Reshaping a minibinder against a bacterial antibiotic biosynthesis monooxygenase

The binder covers a loop on this monooxygenase, the strand that follows it, and parts of the neighbouring helices.

Target sequence: MHIVLVHARVKPEWIEDFKSACRDNAENSNHEAGVIKFDVVQQADDLTHFILIEMYKDENAAKDHKTTAHYLRWRDRVADMMAEPRQGIIFNEVYVRREDA

Starting binder, 81 residues: SSALRAEMYARLKPLLRRMRAAPGDQGLIAELRALIREAIRRFGAELSDAEVARLVELGEKYSGSDDNIDNFIEYFLVRLQ

Backbone model:
């Protein structure tokens, strides 16, 4: 499993547009065969800070994600909304609950 | 402008990779500052000395992986065009 937490800091005037863009990207990303989980969360006491919780089967699945139409659309749409560059941080699994369909 | 973007990207990425390999190297930091100032001039943008210093700081901070380097370069070039 390849786990990336992507920290995104958004300009205050773009918060609602960023949420909309993230819903589109996350919904489509969860249909990728290599994506185990793709969630987006907002810090409760700093509304400009978001974390994309990305869990892939392996590193190649994470690379494949960056070639998808929904990722490229998201990247281009959010480019002007960012207060800072996004920062991806790789994490090791300690416990990840899985839901079987 | 598309060609200029591609040129700056091709020059920034190897430099940021070298900075990742040598954190705090003042020569590499100076090279990054110069390349940022070159890009600003060639895109016809105007940024203050404080804004340039901030971009250098962000470039160094986000050099820890190729993905983060790509994210910094995209962030920077969008600010110019």
């Amino acid at each position: 499993m390849h786990i990336v937490l992507v920290h995104a800091r958004v300009k205050p005037e773009w918060i609602e547009d960023f949420k909309s863009a993230c819903r589109d990207n996350a919904e489509n990303s969860n249909h990728e065969a290599g994506v185990i989980k793709f969630d987006v969360v907002q810090q409760a006491d700093d509304l400009t800070h978001f974390i994309l919780i990305e869990m892939y089967k392996d590193e190649n699945a994470a690379k494949d994600h960056k070639t998808t139409a929904h990722y490229l659309r998201w990247r281009d749409r959010v480019a002007d909304m960012m207060a800072e560059p996004r920062q991806g941080i790789i994490f090791n699994e300690v416990y990840v609950r899985r839901e079987d369909a | 402008s598309s060609a200029l973007r591609a040129e700056m990207y091709a020059r920034l990425k190897p430099l940021l990779r070298r900075m990742r390999a040598a954190p705090g190297d003042q020569g590499l930091i100076a090279e990054l500052r110069a390349l940022i100032r070159e890009a600003i001039r060639r895109f016809g943008a105007e940024l203050s000395d404080a804004e340039v210093a901030r971009l250098v700081e962000l470039g160094e901070k986000y050099s820890g992986s190729d993905d983060n380097i790509d994210n910094f370069i995209e962030y920077f070039l969008v600010r110019l065009q």

All structures and outcomes here are computed predictions rather than measurements, and real binding may differ. Each mutant makes replacements in the template, meaning the best design so far. Residues belong to the binder unless marked as the target's.

1. Q: R54 forms a salt bridge with target E84, while N68 lies against target Q87 and hydrogen-bonds to the target's G88 backbone. How does R54→E/N68→Q affect recognition?

A: Predicted recognition suffers. E54 has no lasting contact and Q68 only grazes the strand. Charge repulsion and an overlong amide side chain may both contribute.

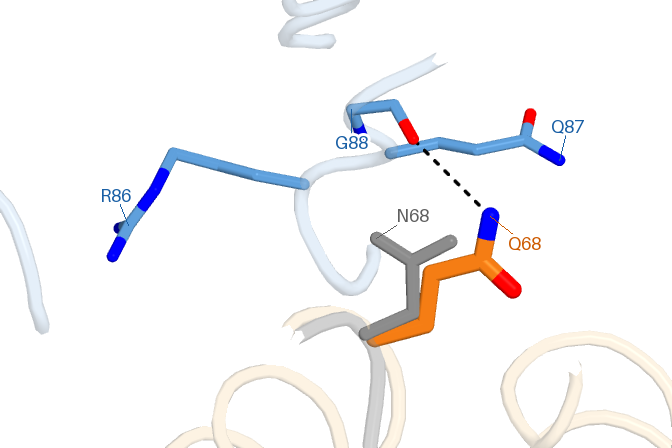
N68→Q beside target R86, Q87 and G88, with the old side chain gray, the new one orange and the target blue. The close-ups each come from a single predicted structure, whose polar contacts are dashed; some don't hold up in repeat predictions, and the text doesn't count them.

2. Q: K61 brushes target E84, while M8 and I29 lie outside the interface. Gain, loss or no change from M8→I/I29→V/K61→G?

A: A predicted gain, and this becomes the template. G61 brushes target Q87, while Y62 loses its hydrogen bond to target E84 and F72 eases off target P85. These contacts do not explain the improvement.

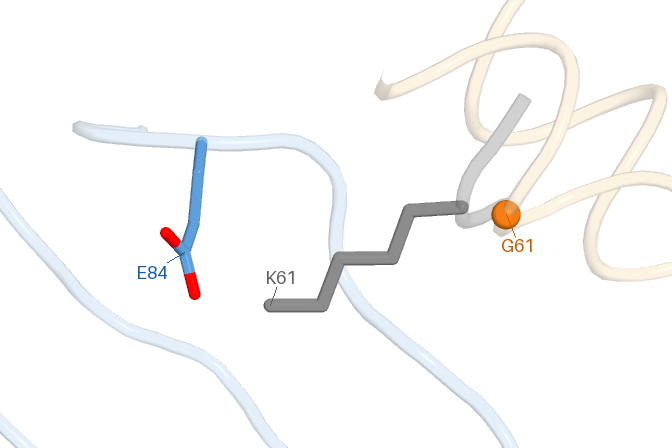
K61→G beside target E84.

3. Q: Neither S2 in helix 1 nor E46 in a loop engages the target. Does S2→A/E46→R lose affinity?

A: No, predicted affinity is about the same, and the template stays. Both positions remain out of contact.

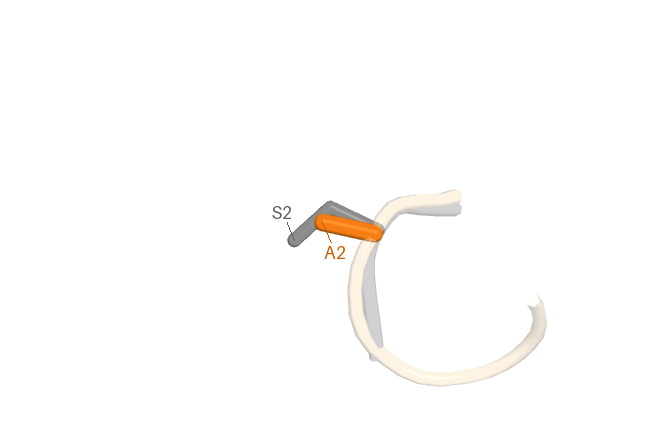
S2→A, with no target residue close enough to draw.

4. Q: E60 in helix 3 and T65 in the following loop have no stable target partners. Does E60→P/S65→T bind more tightly than the template?

A: Yes, more tightly in the prediction, and both replacements are kept. Neither makes contact, but hydrogen bonds appear from R54 to the target's A83 backbone, the G61 backbone to target Q87, and R79 to the target's A79 backbone. L58 loses its packing against target P85, and E74 its salt bridge with target R86. The binder may settle differently.

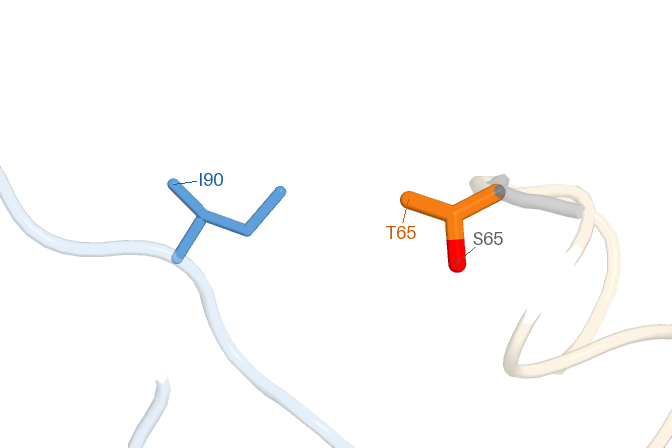
S65→T near target I90.

5. Q: Y62 rests against target P85 and Q87, F72 grazes target P85, and Y75 covers target M82 through P85. Both tyrosines hydrogen-bond to the target's backbone. Could Y62→F/F72→Y/Y75→R cost some grip?

A: Yes, the modelled grip loosens greatly, with no reliable placement of the binder. Losing the tyrosines' hydrogen bonds and the Y75 ring is a plausible cause.

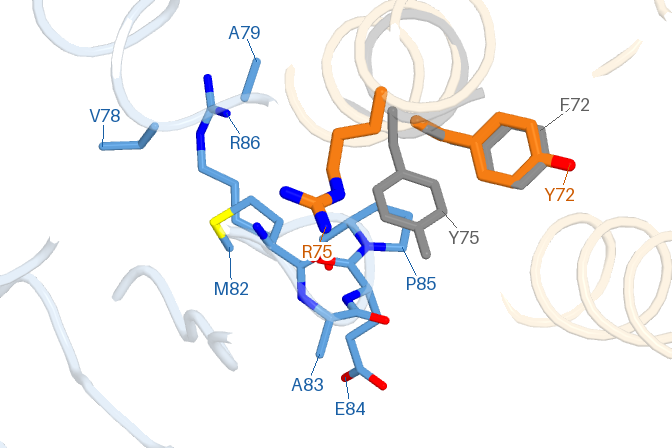
Y75→R and F72→Y laid onto the template's pose, near target M82 through R86.

6. Q: In helix 4, D67 forms a salt bridge with target K66, and E74 skims target R75 and R86. Is D67→F/E74→I likely to strengthen binding?

A: No, it is predicted to weaken it severely. No dependable complex emerges, perhaps because hydrophobic side chains replace acids facing positive charges.

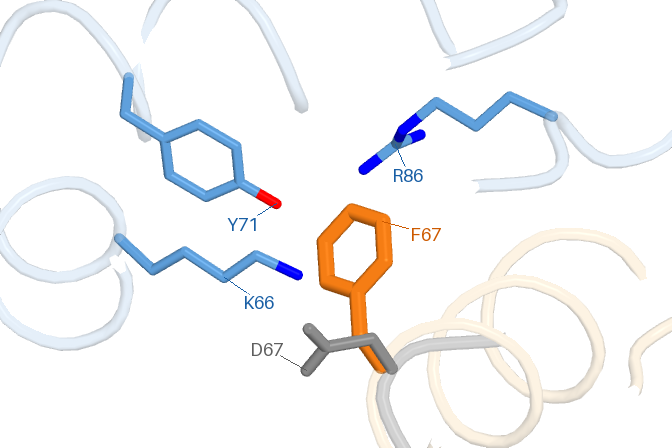
D67→F laid onto the template's pose, near target K66, Y71 and R86.

7. Q: P14 in helix 1 makes no contact. R79 hydrogen-bonds to the target's backbone at A79 and M82 but sits near target K11. What does P14→A/R79→Q do to recognition?

A: Predicted recognition improves, giving a new template. Neither new residue holds the target. Relief of repulsion from target K11, or a steadier helix without proline, may outweigh the lost bonds.

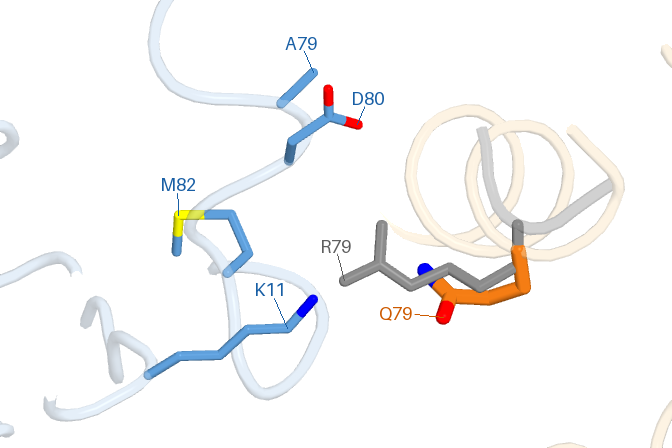
R79→Q near target K11, A79, D80 and M82.

8. Q: N68 holds the target's strand at Q87 and G88, and Y75 its loop from M82 to P85. Gain, loss or no change from N68→L/Y75→L?

A: A large predicted loss, leaving the binder's position uncertain. Leucine side chains cannot hydrogen-bond to the target's backbone, which probably matters here.

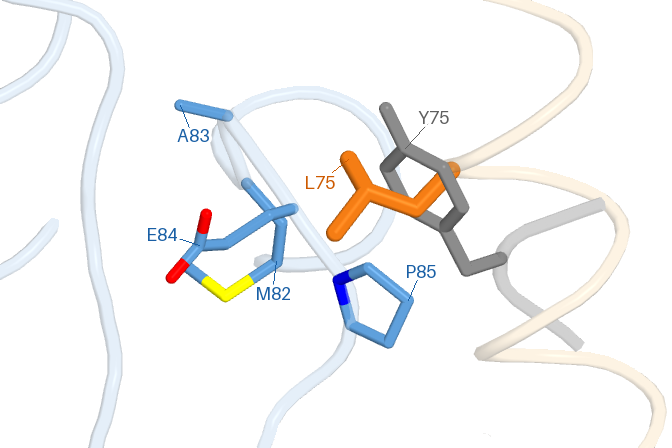
Y75→L beside target M82 through P85.

9. Q: Y62 hydrogen-bonds to the target's P85 backbone, V78 sits against target A79 and D80, and Q81 grazes target D80. Does Y62→F/V78→L/Q81→I lose affinity?

A: Yes, much predicted affinity is lost. F62 and L78 preserve the packing, I81 makes no contact, and N71 loses a hydrogen bond to target R86. The missing Y62 hydroxyl is a suspect, though its effect is not isolated.

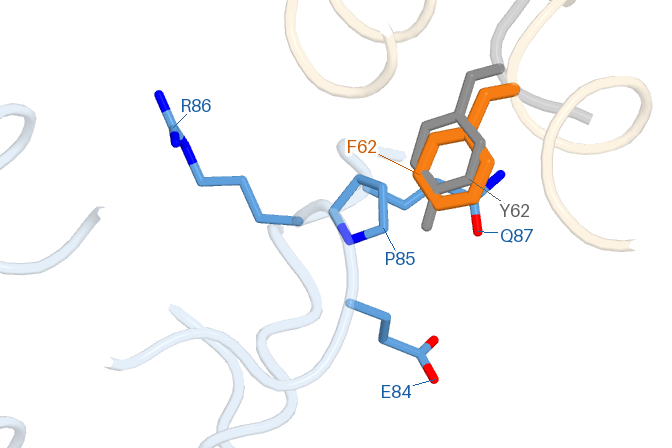
Y62→F beside target E84 through Q87.

10. Q: R54 bonds to target E84 and the target's A83 backbone. F72 lightly touches target P85, as E74 does target R75 and R86. Does R54→K/F72→A/E74→D bind more tightly than the template?

A: No, less tightly, as modelled. K54 loses contact and A72 still grazes target P85. New contacts, including a salt bridge from D74 to target R75, apparently cannot offset losing the arginine's reach or the phenylalanine's bulk.

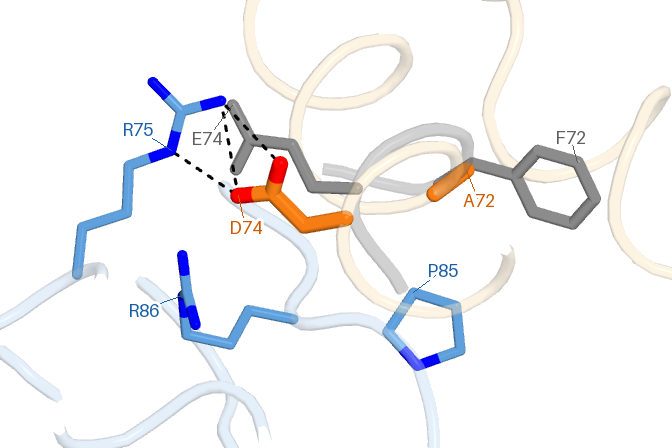
E74→D and F72→A near target R75, P85 and R86.

11. Q: A21 in helix 1 and F43 in helix 2 lie off the interface. Could A21→E/F43→A cost some grip?

A: No, the expected grip stays much as before, with neither new residue engaging the target. The template is unchanged.

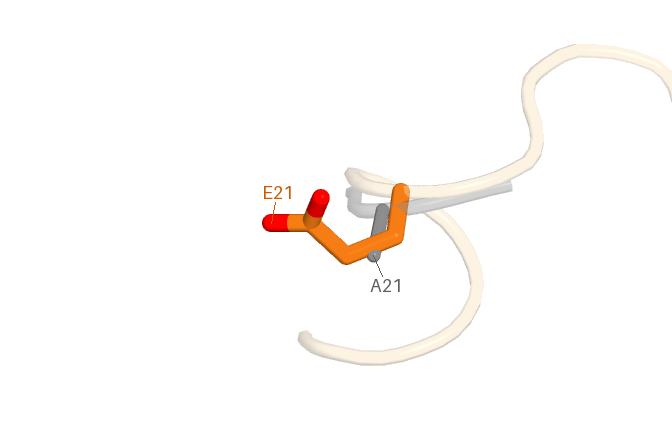
A21→E, with no target residue close enough to draw.

12. Q: D67 pairs with target K66, N71 hydrogen-bonds to the backbone and side chain of target R86, and E74 skims target R75 and R86. Is D67→E/N71→H/E74→N likely to strengthen binding?

A: No, predicted binding is far weaker. E67 keeps the salt bridge, N74 loses contact, and H71 leans on target R86 without hydrogen bonds. Losing the N71 amide may be the main cost.

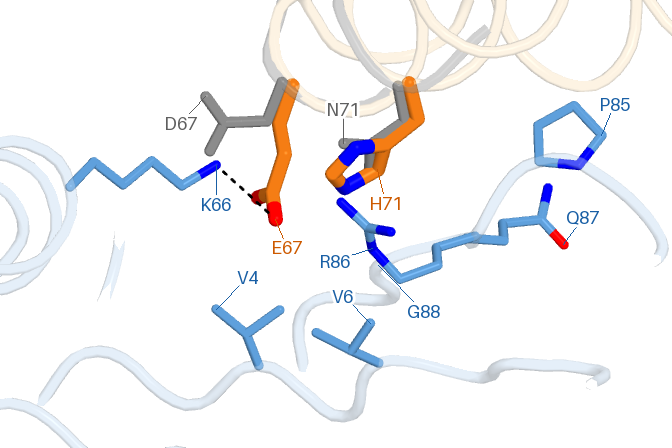
N71→H and D67→E near target K66 and P85 through G88.

13. Q: L35 in helix 2 and L47 in a loop have no target partners. How does L35→I/L47→F affect recognition?

A: Computed recognition suffers. Neither replacement engages the target, so contacts offer no explanation; the binder's own packing may be disturbed.

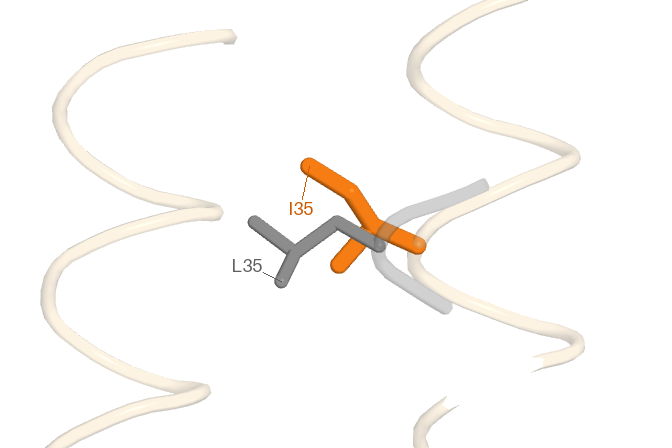
L35→I, with no target residue close enough to draw.

14. Q: Y62 lies against target P85 and Q87 and bonds to the former's backbone, while T65 makes no contact. Gain, loss or no change from Y62→V/T65→F?

A: A predicted loss. V62 retains only target Q87, while F65 meets target G88 and I90, and F72 settles against target P85. The added packing may partly compensate for the missing tyrosine.

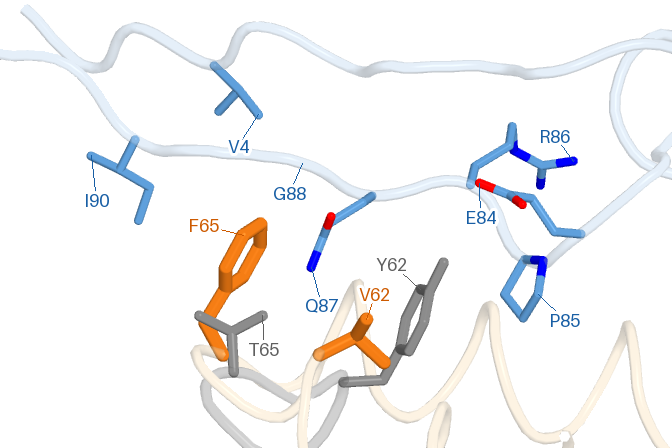
Y62→V and T65→F near target P85, Q87, G88 and I90.

15. Q: S63 in helix 3 has no target partner, and V78 nestles against target A79 and D80. Does S63→T/V78→P lose affinity?

A: Yes, predicted affinity falls, although E74 gains a salt bridge with target R75. T63 makes no contact and P78 only grazes target A79. Proline probably sacrifices packing and may distort helix 4.

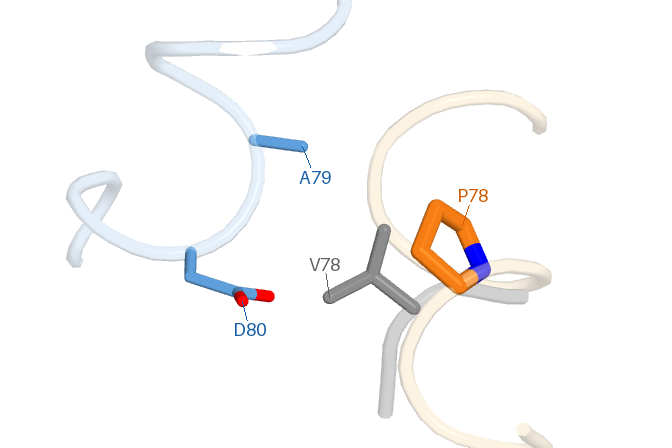
V78→P beside target A79 and D80.

16. Q: L16 in helix 1 and A22 in a loop sit outside the interface. Does L16→M/A22→R bind more tightly than the template?

A: No, about as tightly in the prediction, so the template stays. Neither replacement finds a target partner.

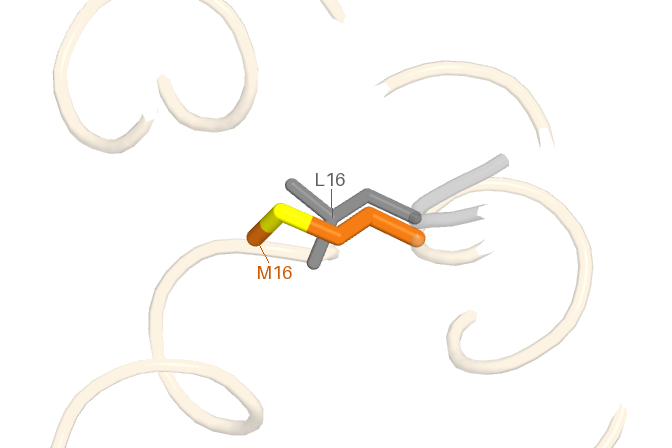
L16→M, with no target residue close enough to draw.

17. Q: Y62 and Y75 press against the target's loop, hydrogen-bonding to its backbone at P85 and A83 respectively. Could Y62→F/Y75→E cost some grip?

A: Yes, the predicted grip loosens sharply, and the binder cannot be placed with confidence. Both hydroxyls and one ring are gone, and target E84 may repel E75.

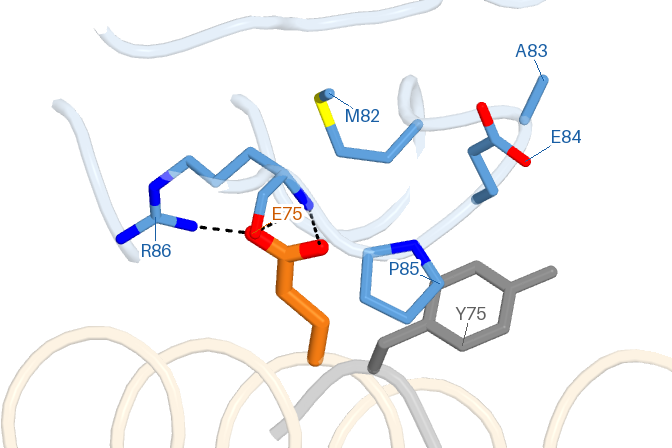
Y75→E beside target M82 through R86.

18. Q: L16, I36 and L77, in helices 1, 2 and 4, make no lasting target contact. Is L16→M/I36→L/L77→F likely to strengthen binding?

A: No, it is predicted to be neutral, and the template stays. These hydrophobic replacements remain outside the interface.

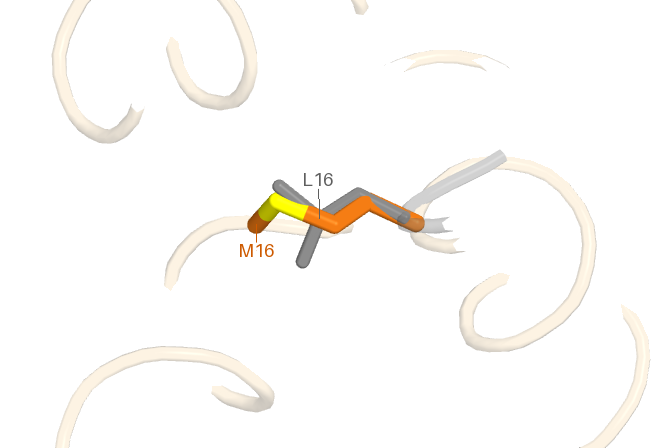
L16→M, with no target residue near enough to show.

The best design is mutant 7, carrying M8→I/P14→A/I29→V/E60→P/K61→G/S65→T/R79→Q, and it is predicted to bind far better than the start.

Final sequence: SSALRAEIYARLKALLRRMRAAPGDQGLVAELRALIREAIRRFGAELSDAEVARLVELGPGYSGTDDNIDNFIEYFLVQLQ

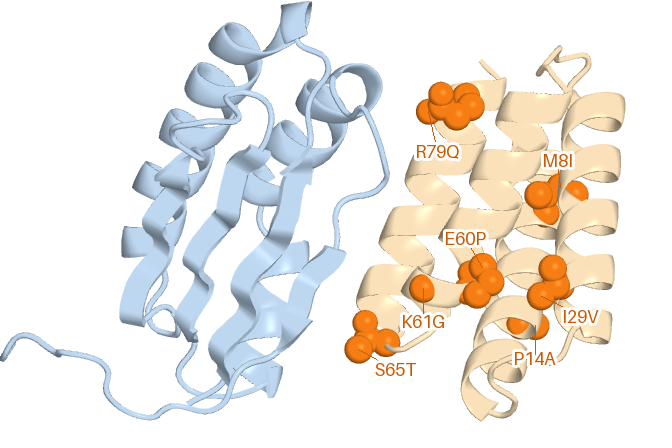
The final complex, with the target pale blue, the binder pale orange and side chains that differ from the start as orange spheres.

The predictions favor a binder that combines packing with hydrogen bonds to the target's backbone along A83 to G88. Tyrosines at 62 and 75 provide both on the loop, and compact asparagines at 68 and 71 suit target R86 through G88. Around them, the favored arrangement has arginine at 54 facing target E84, an acid at 67 facing target K66, glycine at 61 beside target Q87, and valine at 78 against target A79 and D80.

The predicted gains leave the tyrosines and asparagines intact and change their surroundings, including removing a positive charge near target K11. Because replacements come in groups, individual contributions remain inferences. The predictions argue against stripping the interface of hydrogen-bonding groups, placing acids near target E84, swapping the acids of helix 4 for hydrophobic residues, or putting proline at 78.